# Replacements in a minibinder against a RusA family endonuclease

The target is the RusA family crossover junction endodeoxyribonuclease of Staphylococcus aureus.

Target sequence: VQTYMPTSYTKHKAYIQGQMPKLNLERALKIELDFYFPLLKSWSKKKKIEMVGQYKVTKPDIDNLIKTVLDTCNGHVWKDDNQITEITSSKRYGIEPKIIIRIEEI

Starting minibinder sequence: QKLNLLPLLKAGITVIFEKKVSKTIRAYLTVSRIGNLYQLIYRIVDVEKDEELFRVSNFYKEEELAEKHAIYMNMMRELNQ

In silico complex, binder last:
Amino acid sequence: VQTYMPTSYTKHKAYIQGQMPKLNLERALKIELDFYFPLLKSWSKKKKIEMVGQYKVTKPDIDNLIKTVLDTCNGHVWKDDNQITEITSSKRYGIEPKIIIRIEEI
Amino acid sequence: QKLNLLPLLKAGITVIFEKKVSKTIRAYLTVSRIGNLYQLIYRIVDVEKDEELFRVSNFYKEEELAEKHAIYMNMMRELNQ
């Protein structure tokens, strides 16, 4: 199913673009990669509540996770990984397994 | 290198792309697997006003995913142009 892009989207796009610098393939990027893993089934309900948002200190290794995301994004999300000048990353527990890839042009 | 979200999505991992468009504006593209379909949700948010300025959500088949993801990423990339 294809979604029609109404006039309101065009107006919002123009408004947003008036407030921001243009995206440039040559610009430096700051990225943040936040990894969220499911709570353990063996944990009590109380323990699960306590662990949401806390750091995961077991496998997989965070360097492997970062490489996976960079390999996925290179040449598609950004032109080249060499544009990346700053990386921050975290590995935590969350209610839903997810990866958040935060991109800022600097 | 190739864009390959499928292994992550098939493992049940939701992938969220956030672009800081300005101090107050964020664009989000959320990609997740729901059953045998893939849901893409594209949002633009004013984080100062806590207001959603735009939202669209669609479900796609696996064979459509690469093309549709690229379309939304291009929309996100062009917000600054």

All structures and binding outcomes here come from computation, with none measured in an experiment.

## Round 1: K20N

In the binder's first strand, K20 forms a backbone hydrogen bond with target I103 and a salt bridge with target E104. What happens when asparagine replaces it?

The variant underperforms the starting design in silico by a wide margin, so the start remains the incumbent. No reliable binding arrangement emerges, probably because the short, neutral amide cannot reproduce lysine's charge pairing.

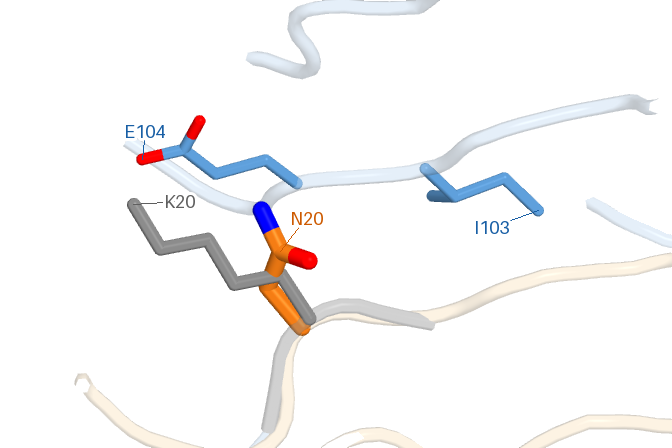
K20N is overlaid on the earlier complex near target I103 and E104, with the old side chain gray, the new one orange and target residues blue. Here and below, any dashes link polar atoms that lie close in one sampled model; only those that persist from model to model count as bonds in the text.

## Round 2: E18S

On the same strand, binder E18 pairs its backbone with target I101 and I103 and its charge with target R102. How does serine fare here?

It underperforms heavily in silico, and the binder cannot be placed with confidence. Serine has neither the charge nor the reach to engage R102 as glutamate does, which may explain the loss.

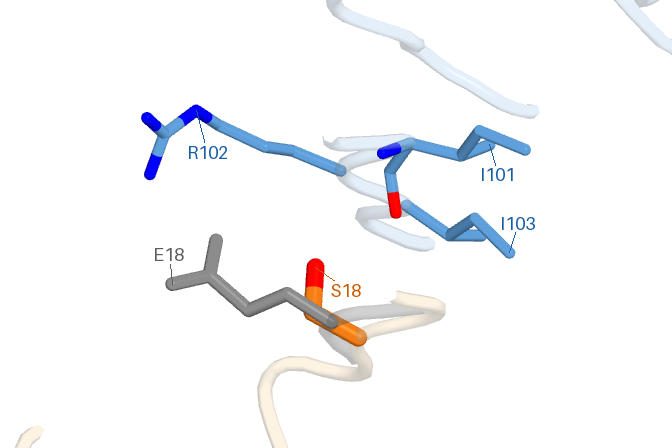
E18S is overlaid on the earlier complex beside target I101, R102 and I103.

## Round 3: E18T

What if binder E18, the partner of target R102, becomes threonine?

This replacement underperforms the incumbent in silico. The binder docks differently, with T18 hydrogen-bonding to the backbone of target I103 but losing I101 and R102. Threonine's preference for strands may make it less costly than serine, though neither supplies the charge.

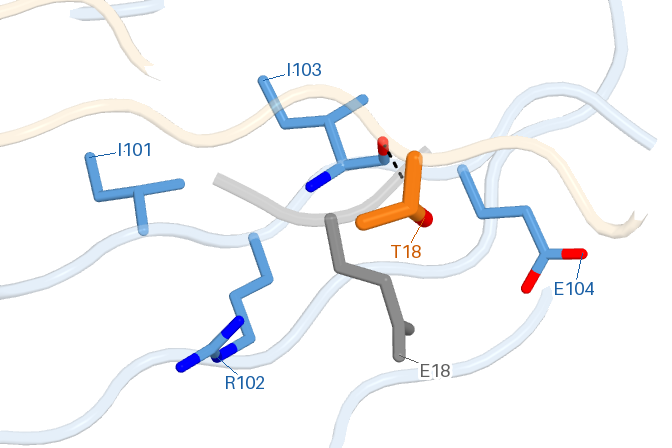
E18T appears with target I101, R102, I103 and E104.

## Round 4: K20Q

Glutamine is closer to lysine in length than asparagine is. How does it do in place of binder K20, opposite target E104?

In silico it underperforms by far, yielding no dependable complex. A longer amide is evidently not enough, which suggests that the positive charge matters.

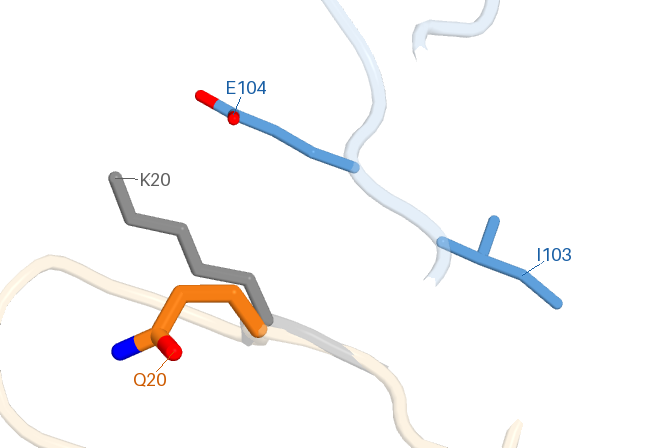
K20Q is overlaid on the earlier complex near target I103 and E104.

## Round 5: I44L

Binder I44, in the third strand, only grazes target Y9. What does its isomer leucine do?

The two designs are about level in silico, and the incumbent stays. L44 has no lasting target contact, while a shift brings binder K19 into a salt bridge with target E105 and binder M75 against target Y15. This peripheral site seems to tolerate a conservative replacement.

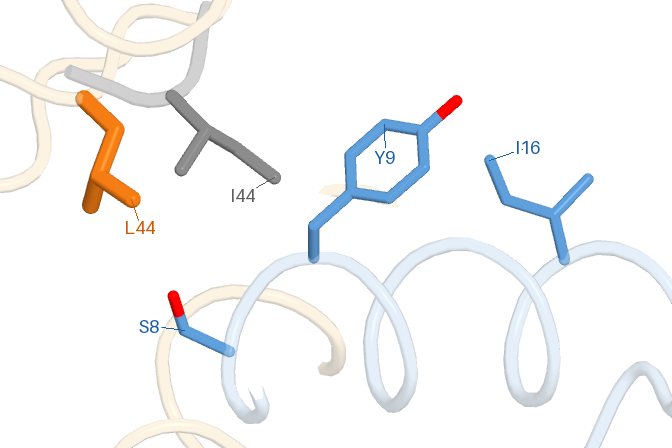
I44L is shown with target S8, Y9 and I16.

## Round 6: Y42N

Binder Y42, also in the third strand, makes no consistent contact with the target. Does changing it to asparagine matter?

It does: the variant underperforms in silico. N42 likewise stays clear of the target, and the shifted binder gains the bridge from its K19 to target E105. The contacts do not explain the decline; the aromatic ring may support the binder's own fold.

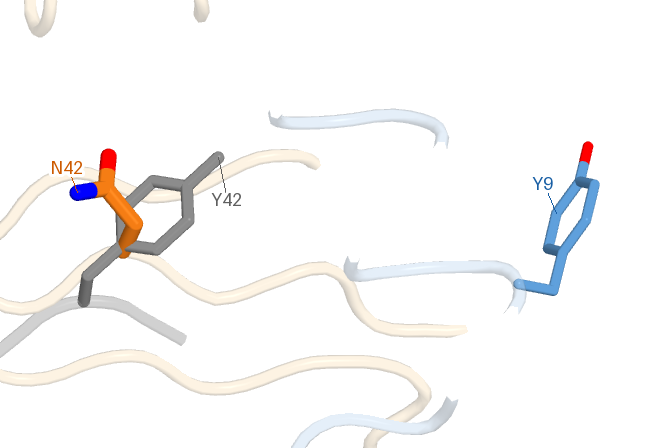
Y42N is shown with target Y9.

## Round 7: I16R

In the first strand, binder I16 pairs its backbone with target I99 and I101 and rests against I100. What follows from putting arginine there?

The design underperforms severely in silico and has no trustworthy placement. A long, charged side chain is probably a poor substitute in the hydrophobic contact with I100.

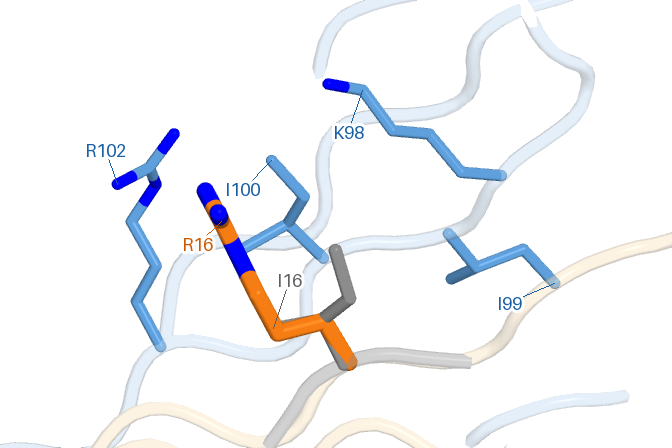
I16R is overlaid on the earlier complex with target K98, I99, I100 and R102.

## Round 8: L5V/Y42F/K49Y

Binder L5, in the first helix, touches target T72, while strand residue Y42 and loop residue K49 have no regular target partner. How do valine, phenylalanine and tyrosine fare in their respective places?

Together they greatly underperform in silico, leaving the binding mode uncertain. Valine is shorter than leucine and less suited to a helix, but the loss cannot be assigned to any one replacement.

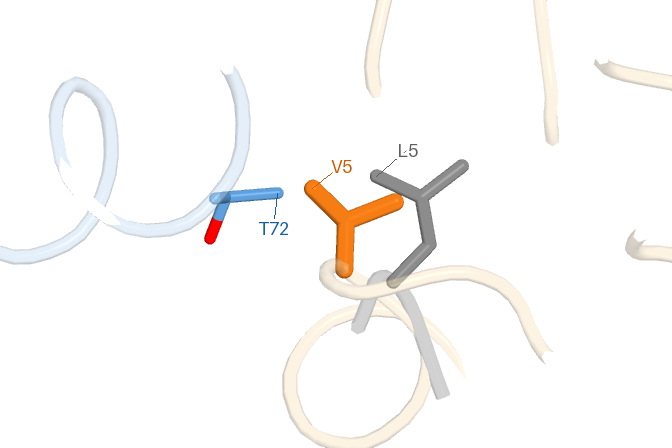
L5V is overlaid on the earlier complex beside target T72.

## Round 9: K2M/I44M/Y60W

Binder loop residue K2 brushes target H76, binder I44 brushes target Y9, and Y60 in the binder's fourth strand has no stable contact. What comes of two methionines and a tryptophan?

The combination underperforms in silico. None of the new side chains holds on to the target, although the binder shifts and its K19 pairs with target E105. These contacts leave the cause unclear.

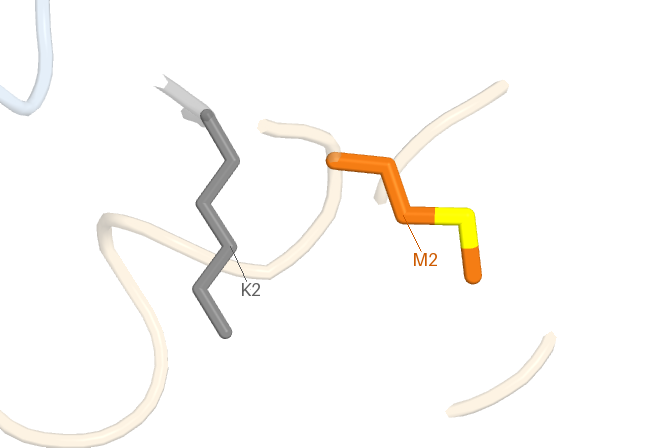
K2M is shown with the old binder overlaid on the new complex and no target residue near enough to draw.

## Round 10: T14Q/F17Y/L53S

In the binder's first strand, T14 bonds to the backbone of target P97 and I99 and touches K98, while F17 lies against target V77 and I101. Binder L53, in the fourth strand, has no steady partner. How do glutamine, tyrosine and serine compare?

They underperform sharply in silico, with no credible docking. Losing strand-friendly threonine or pushing a hydroxyl into a hydrophobic patch could be responsible, as could an effect of S53 on folding.

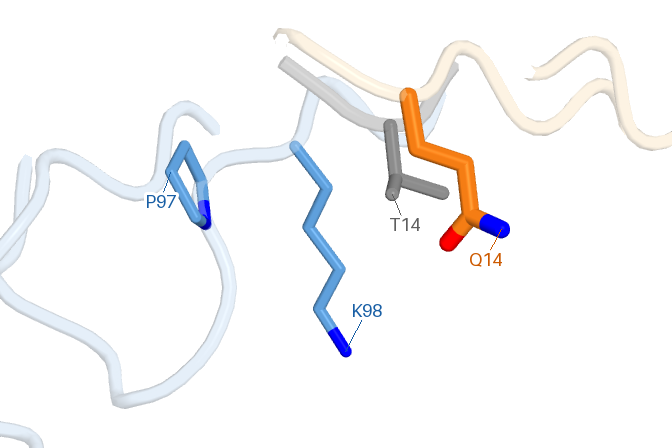
T14Q appears beside target P97 and K98.

## Round 11: V56T

Binder V56, in the fourth strand, has no persistent target contact. What is the effect of threonine, similar in shape but polar?

V56T outperforms the starting design in silico and becomes the incumbent. T56 makes no lasting contact either, but the binder shifts and its R77 hydrogen-bonds to the backbone of target V77. The benefit is presumably indirect.

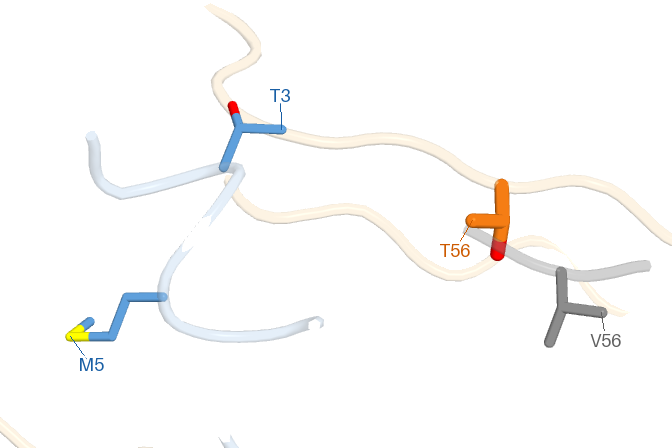
V56T is shown with target T3 and M5.

## Round 12: E18R

With V56T carried forward, binder E18 still forms its salt bridge to target R102. What does reversing the charge do?

Arginine underperforms by a large margin in silico, and no convincing complex is found. Repulsion from R102 is plausible, and the loss of the negative charge is common to serine, threonine and arginine.

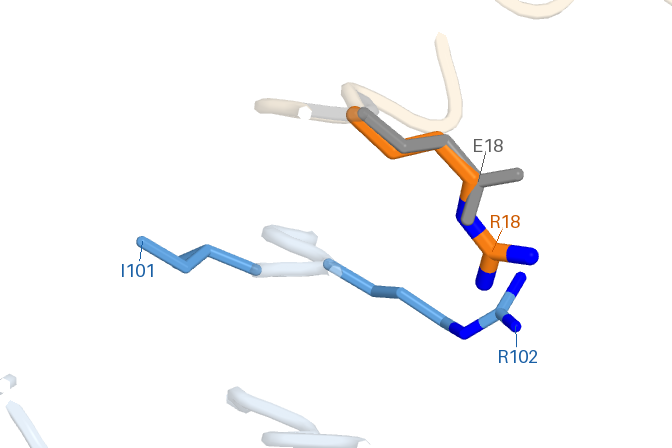
E18R is overlaid on the earlier complex near target I101 and R102.

## Round 13: V15L/N36D/M73I

Binder V15, in the first strand, lightly touches target I99 and I101. Binder loop residue N36 has no regular contact, and M73 in the second helix meets target V77. How do leucine, aspartate and isoleucine perform?

The trio outperforms the incumbent in silico, and all three join V56T. In the adjusted complex, L15 settles against target I99, I73 keeps the V77 contact, and D36 stays unengaged. Fuller hydrophobic packing is a likely reason, though no replacement is tested alone.

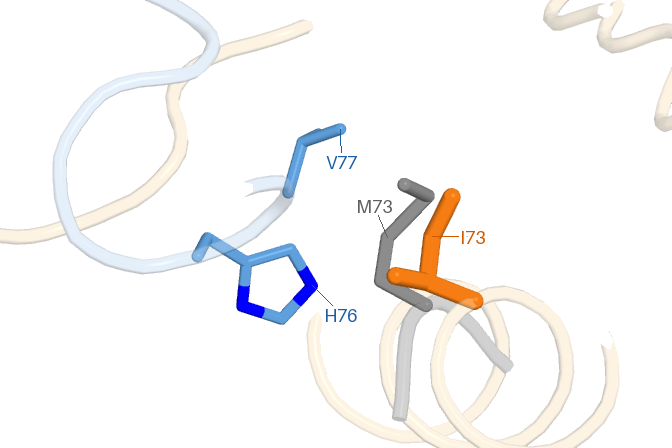
M73I appears with target H76 and V77.

## Round 14: I13D

Just before the first strand, binder loop residue I13 nestles against target P97, K98 and I99. What happens with aspartate beside that lysine?

The variant drastically underperforms in silico. The binder takes a different position, and D13 keeps no contact with the target. The site appears to reward nonpolar packing more than a possible charge pair.

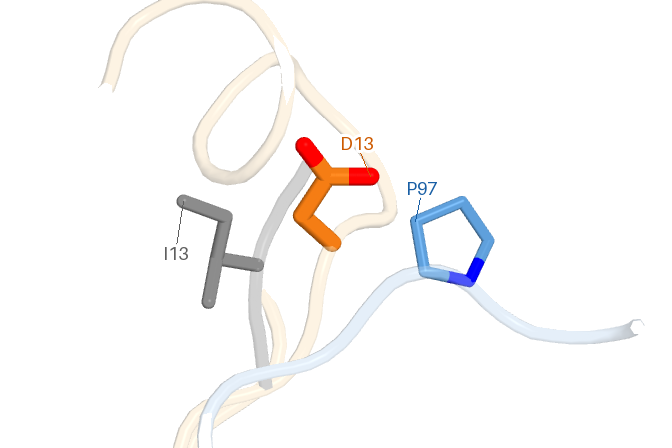
I13D is shown near target P97, with the old binder overlaid on the new complex.

## Round 15: H69F

Binder H69, in the second helix, hydrogen-bonds to target H76. How does phenylalanine's nonpolar ring compare?

It outperforms histidine in silico, and H69F enters the incumbent. The binder shifts and F69 leans on target V77. Extending the hydrophobic cluster of binder F17 and I73 around that valine seems to be worth more than the hydrogen bond.

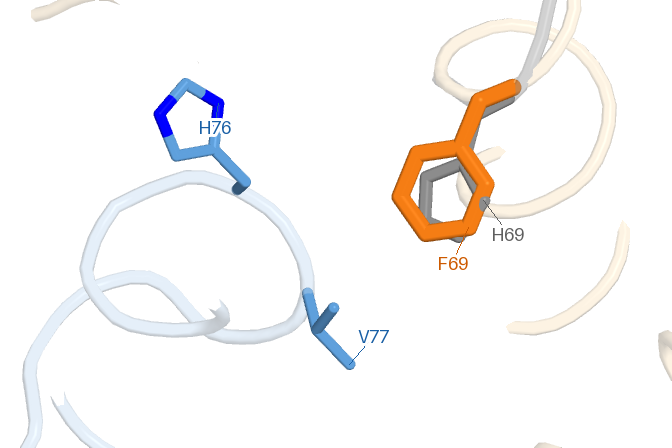
H69F is shown beside target H76 and V77.

## Round 16: L15V/K20P/I73M

Binder L15 and I73 touch target I99 and V77 respectively, and binder K20 engages target I103 and E104. What if the first two revert while K20 becomes proline?

In silico, the result underperforms badly. P20 still touches E104 but loses the salt bridge and the backbone bond to I103. V15 makes only glancing contact, and M73 retains V77. Binder L3 leaves target H76 as binder N4 and L5 meet target T72. Proline, which lacks a backbone NH for strand pairing, is a likely cause, but the reversions may contribute.

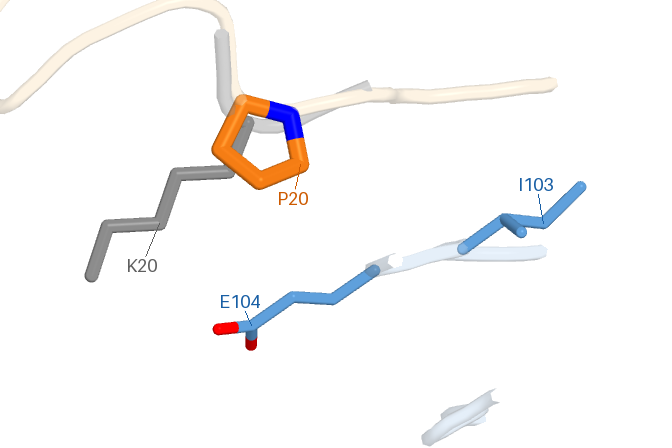
K20P is shown near target I103 and E104, with the old binder overlaid on the new complex.

## Round 17: I16F

Binder I16 sits against target I100 and pairs with the backbone of I99 and I101. How does a larger hydrophobic residue, phenylalanine, do?

It underperforms the incumbent by a great deal in silico. F16 keeps the backbone bonds and touches target K98 and I100, and binder E78 gains a backbone hydrogen bond to target Q17. However, binder L3 loses its bond to target H76, and binder L8 and T14 lose their packing against target I99 and K98 respectively. Taken with arginine's result, this suggests that the site prefers a compact, branched hydrophobe.

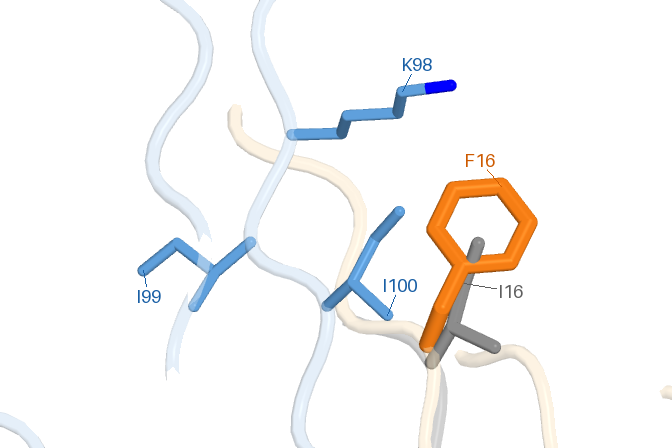
I16F is shown near target K98, I99 and I100, with the old binder overlaid on the new complex.

## Round 18: K20Y

Binder K20 bonds to the backbone of target I103 and both touches and pairs in charge with E104. What does tyrosine bring?

The replacement underperforms in silico, and the incumbent stands. Y20 preserves the backbone bond and the packing but not the salt bridge, again pointing to charge. Its ring may compensate better than the amides do, although they are tested in an earlier design.

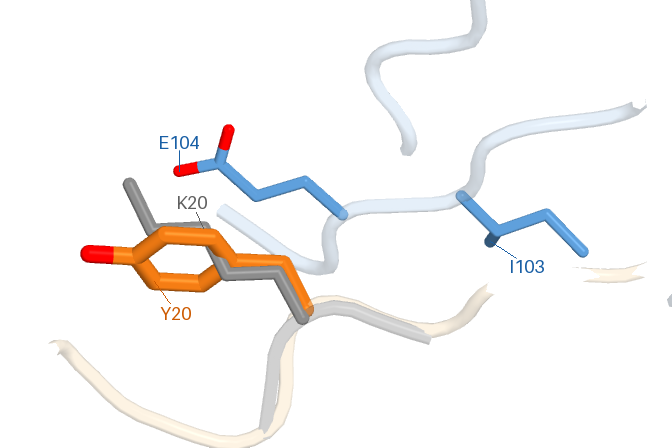
K20Y is shown near target I103 and E104, with the old binder overlaid on the new complex.

## V15L/N36D/V56T/H69F/M73I and what the target wants

The best design overall is the incumbent from round 15, which far outperforms the start in silico and has a confidently predicted interface.

Final sequence: QKLNLLPLLKAGITLIFEKKVSKTIRAYLTVSRIGDLYQLIYRIVDVEKDEELFRTSNFYKEEELAEKFAIYINMMRELNQ

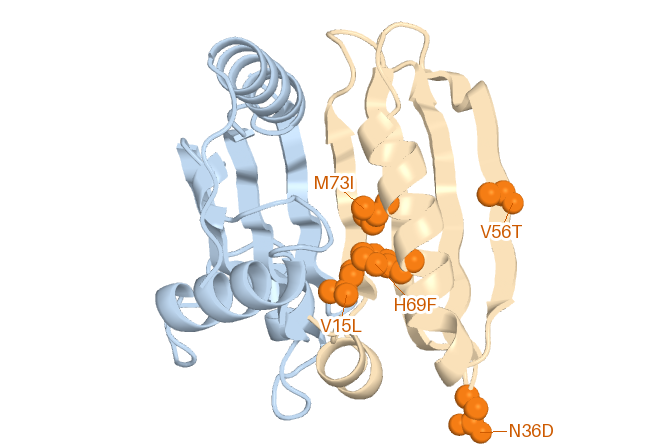
The whole final complex shows the target in pale blue, the binder in pale orange and the side chains that differ from the start as orange spheres.

The predictions favor a binder strand whose positions 14, 16, 18 and 20 pair backbone to backbone with the target stretch from P97 to I103. Along it, they favor glutamate at 18 opposite target R102, lysine at 20 opposite target E104, and isoleucine at 16 against target I100. Binder K19 also pairs with target E105, but that bridge appears in variants that bring no gain, so it seems insufficient alone.

Hydrophobic side chains carry most of the remaining modelled interface. Binder L8, I13 and L15 gather on target I99, while binder F17, F69 and I73 surround target V77. Binder L3 and R77 add hydrogen bonds to target H76.

The predictions argue against neutralizing the charge at binder position 18 or 20, reversing it at 18, enlarging 16, making 13 acidic and, less certainly, placing proline in the pairing strand. Binder positions without steady target contact also count: the computed results favor tyrosine over asparagine at 42 and threonine over valine at 56.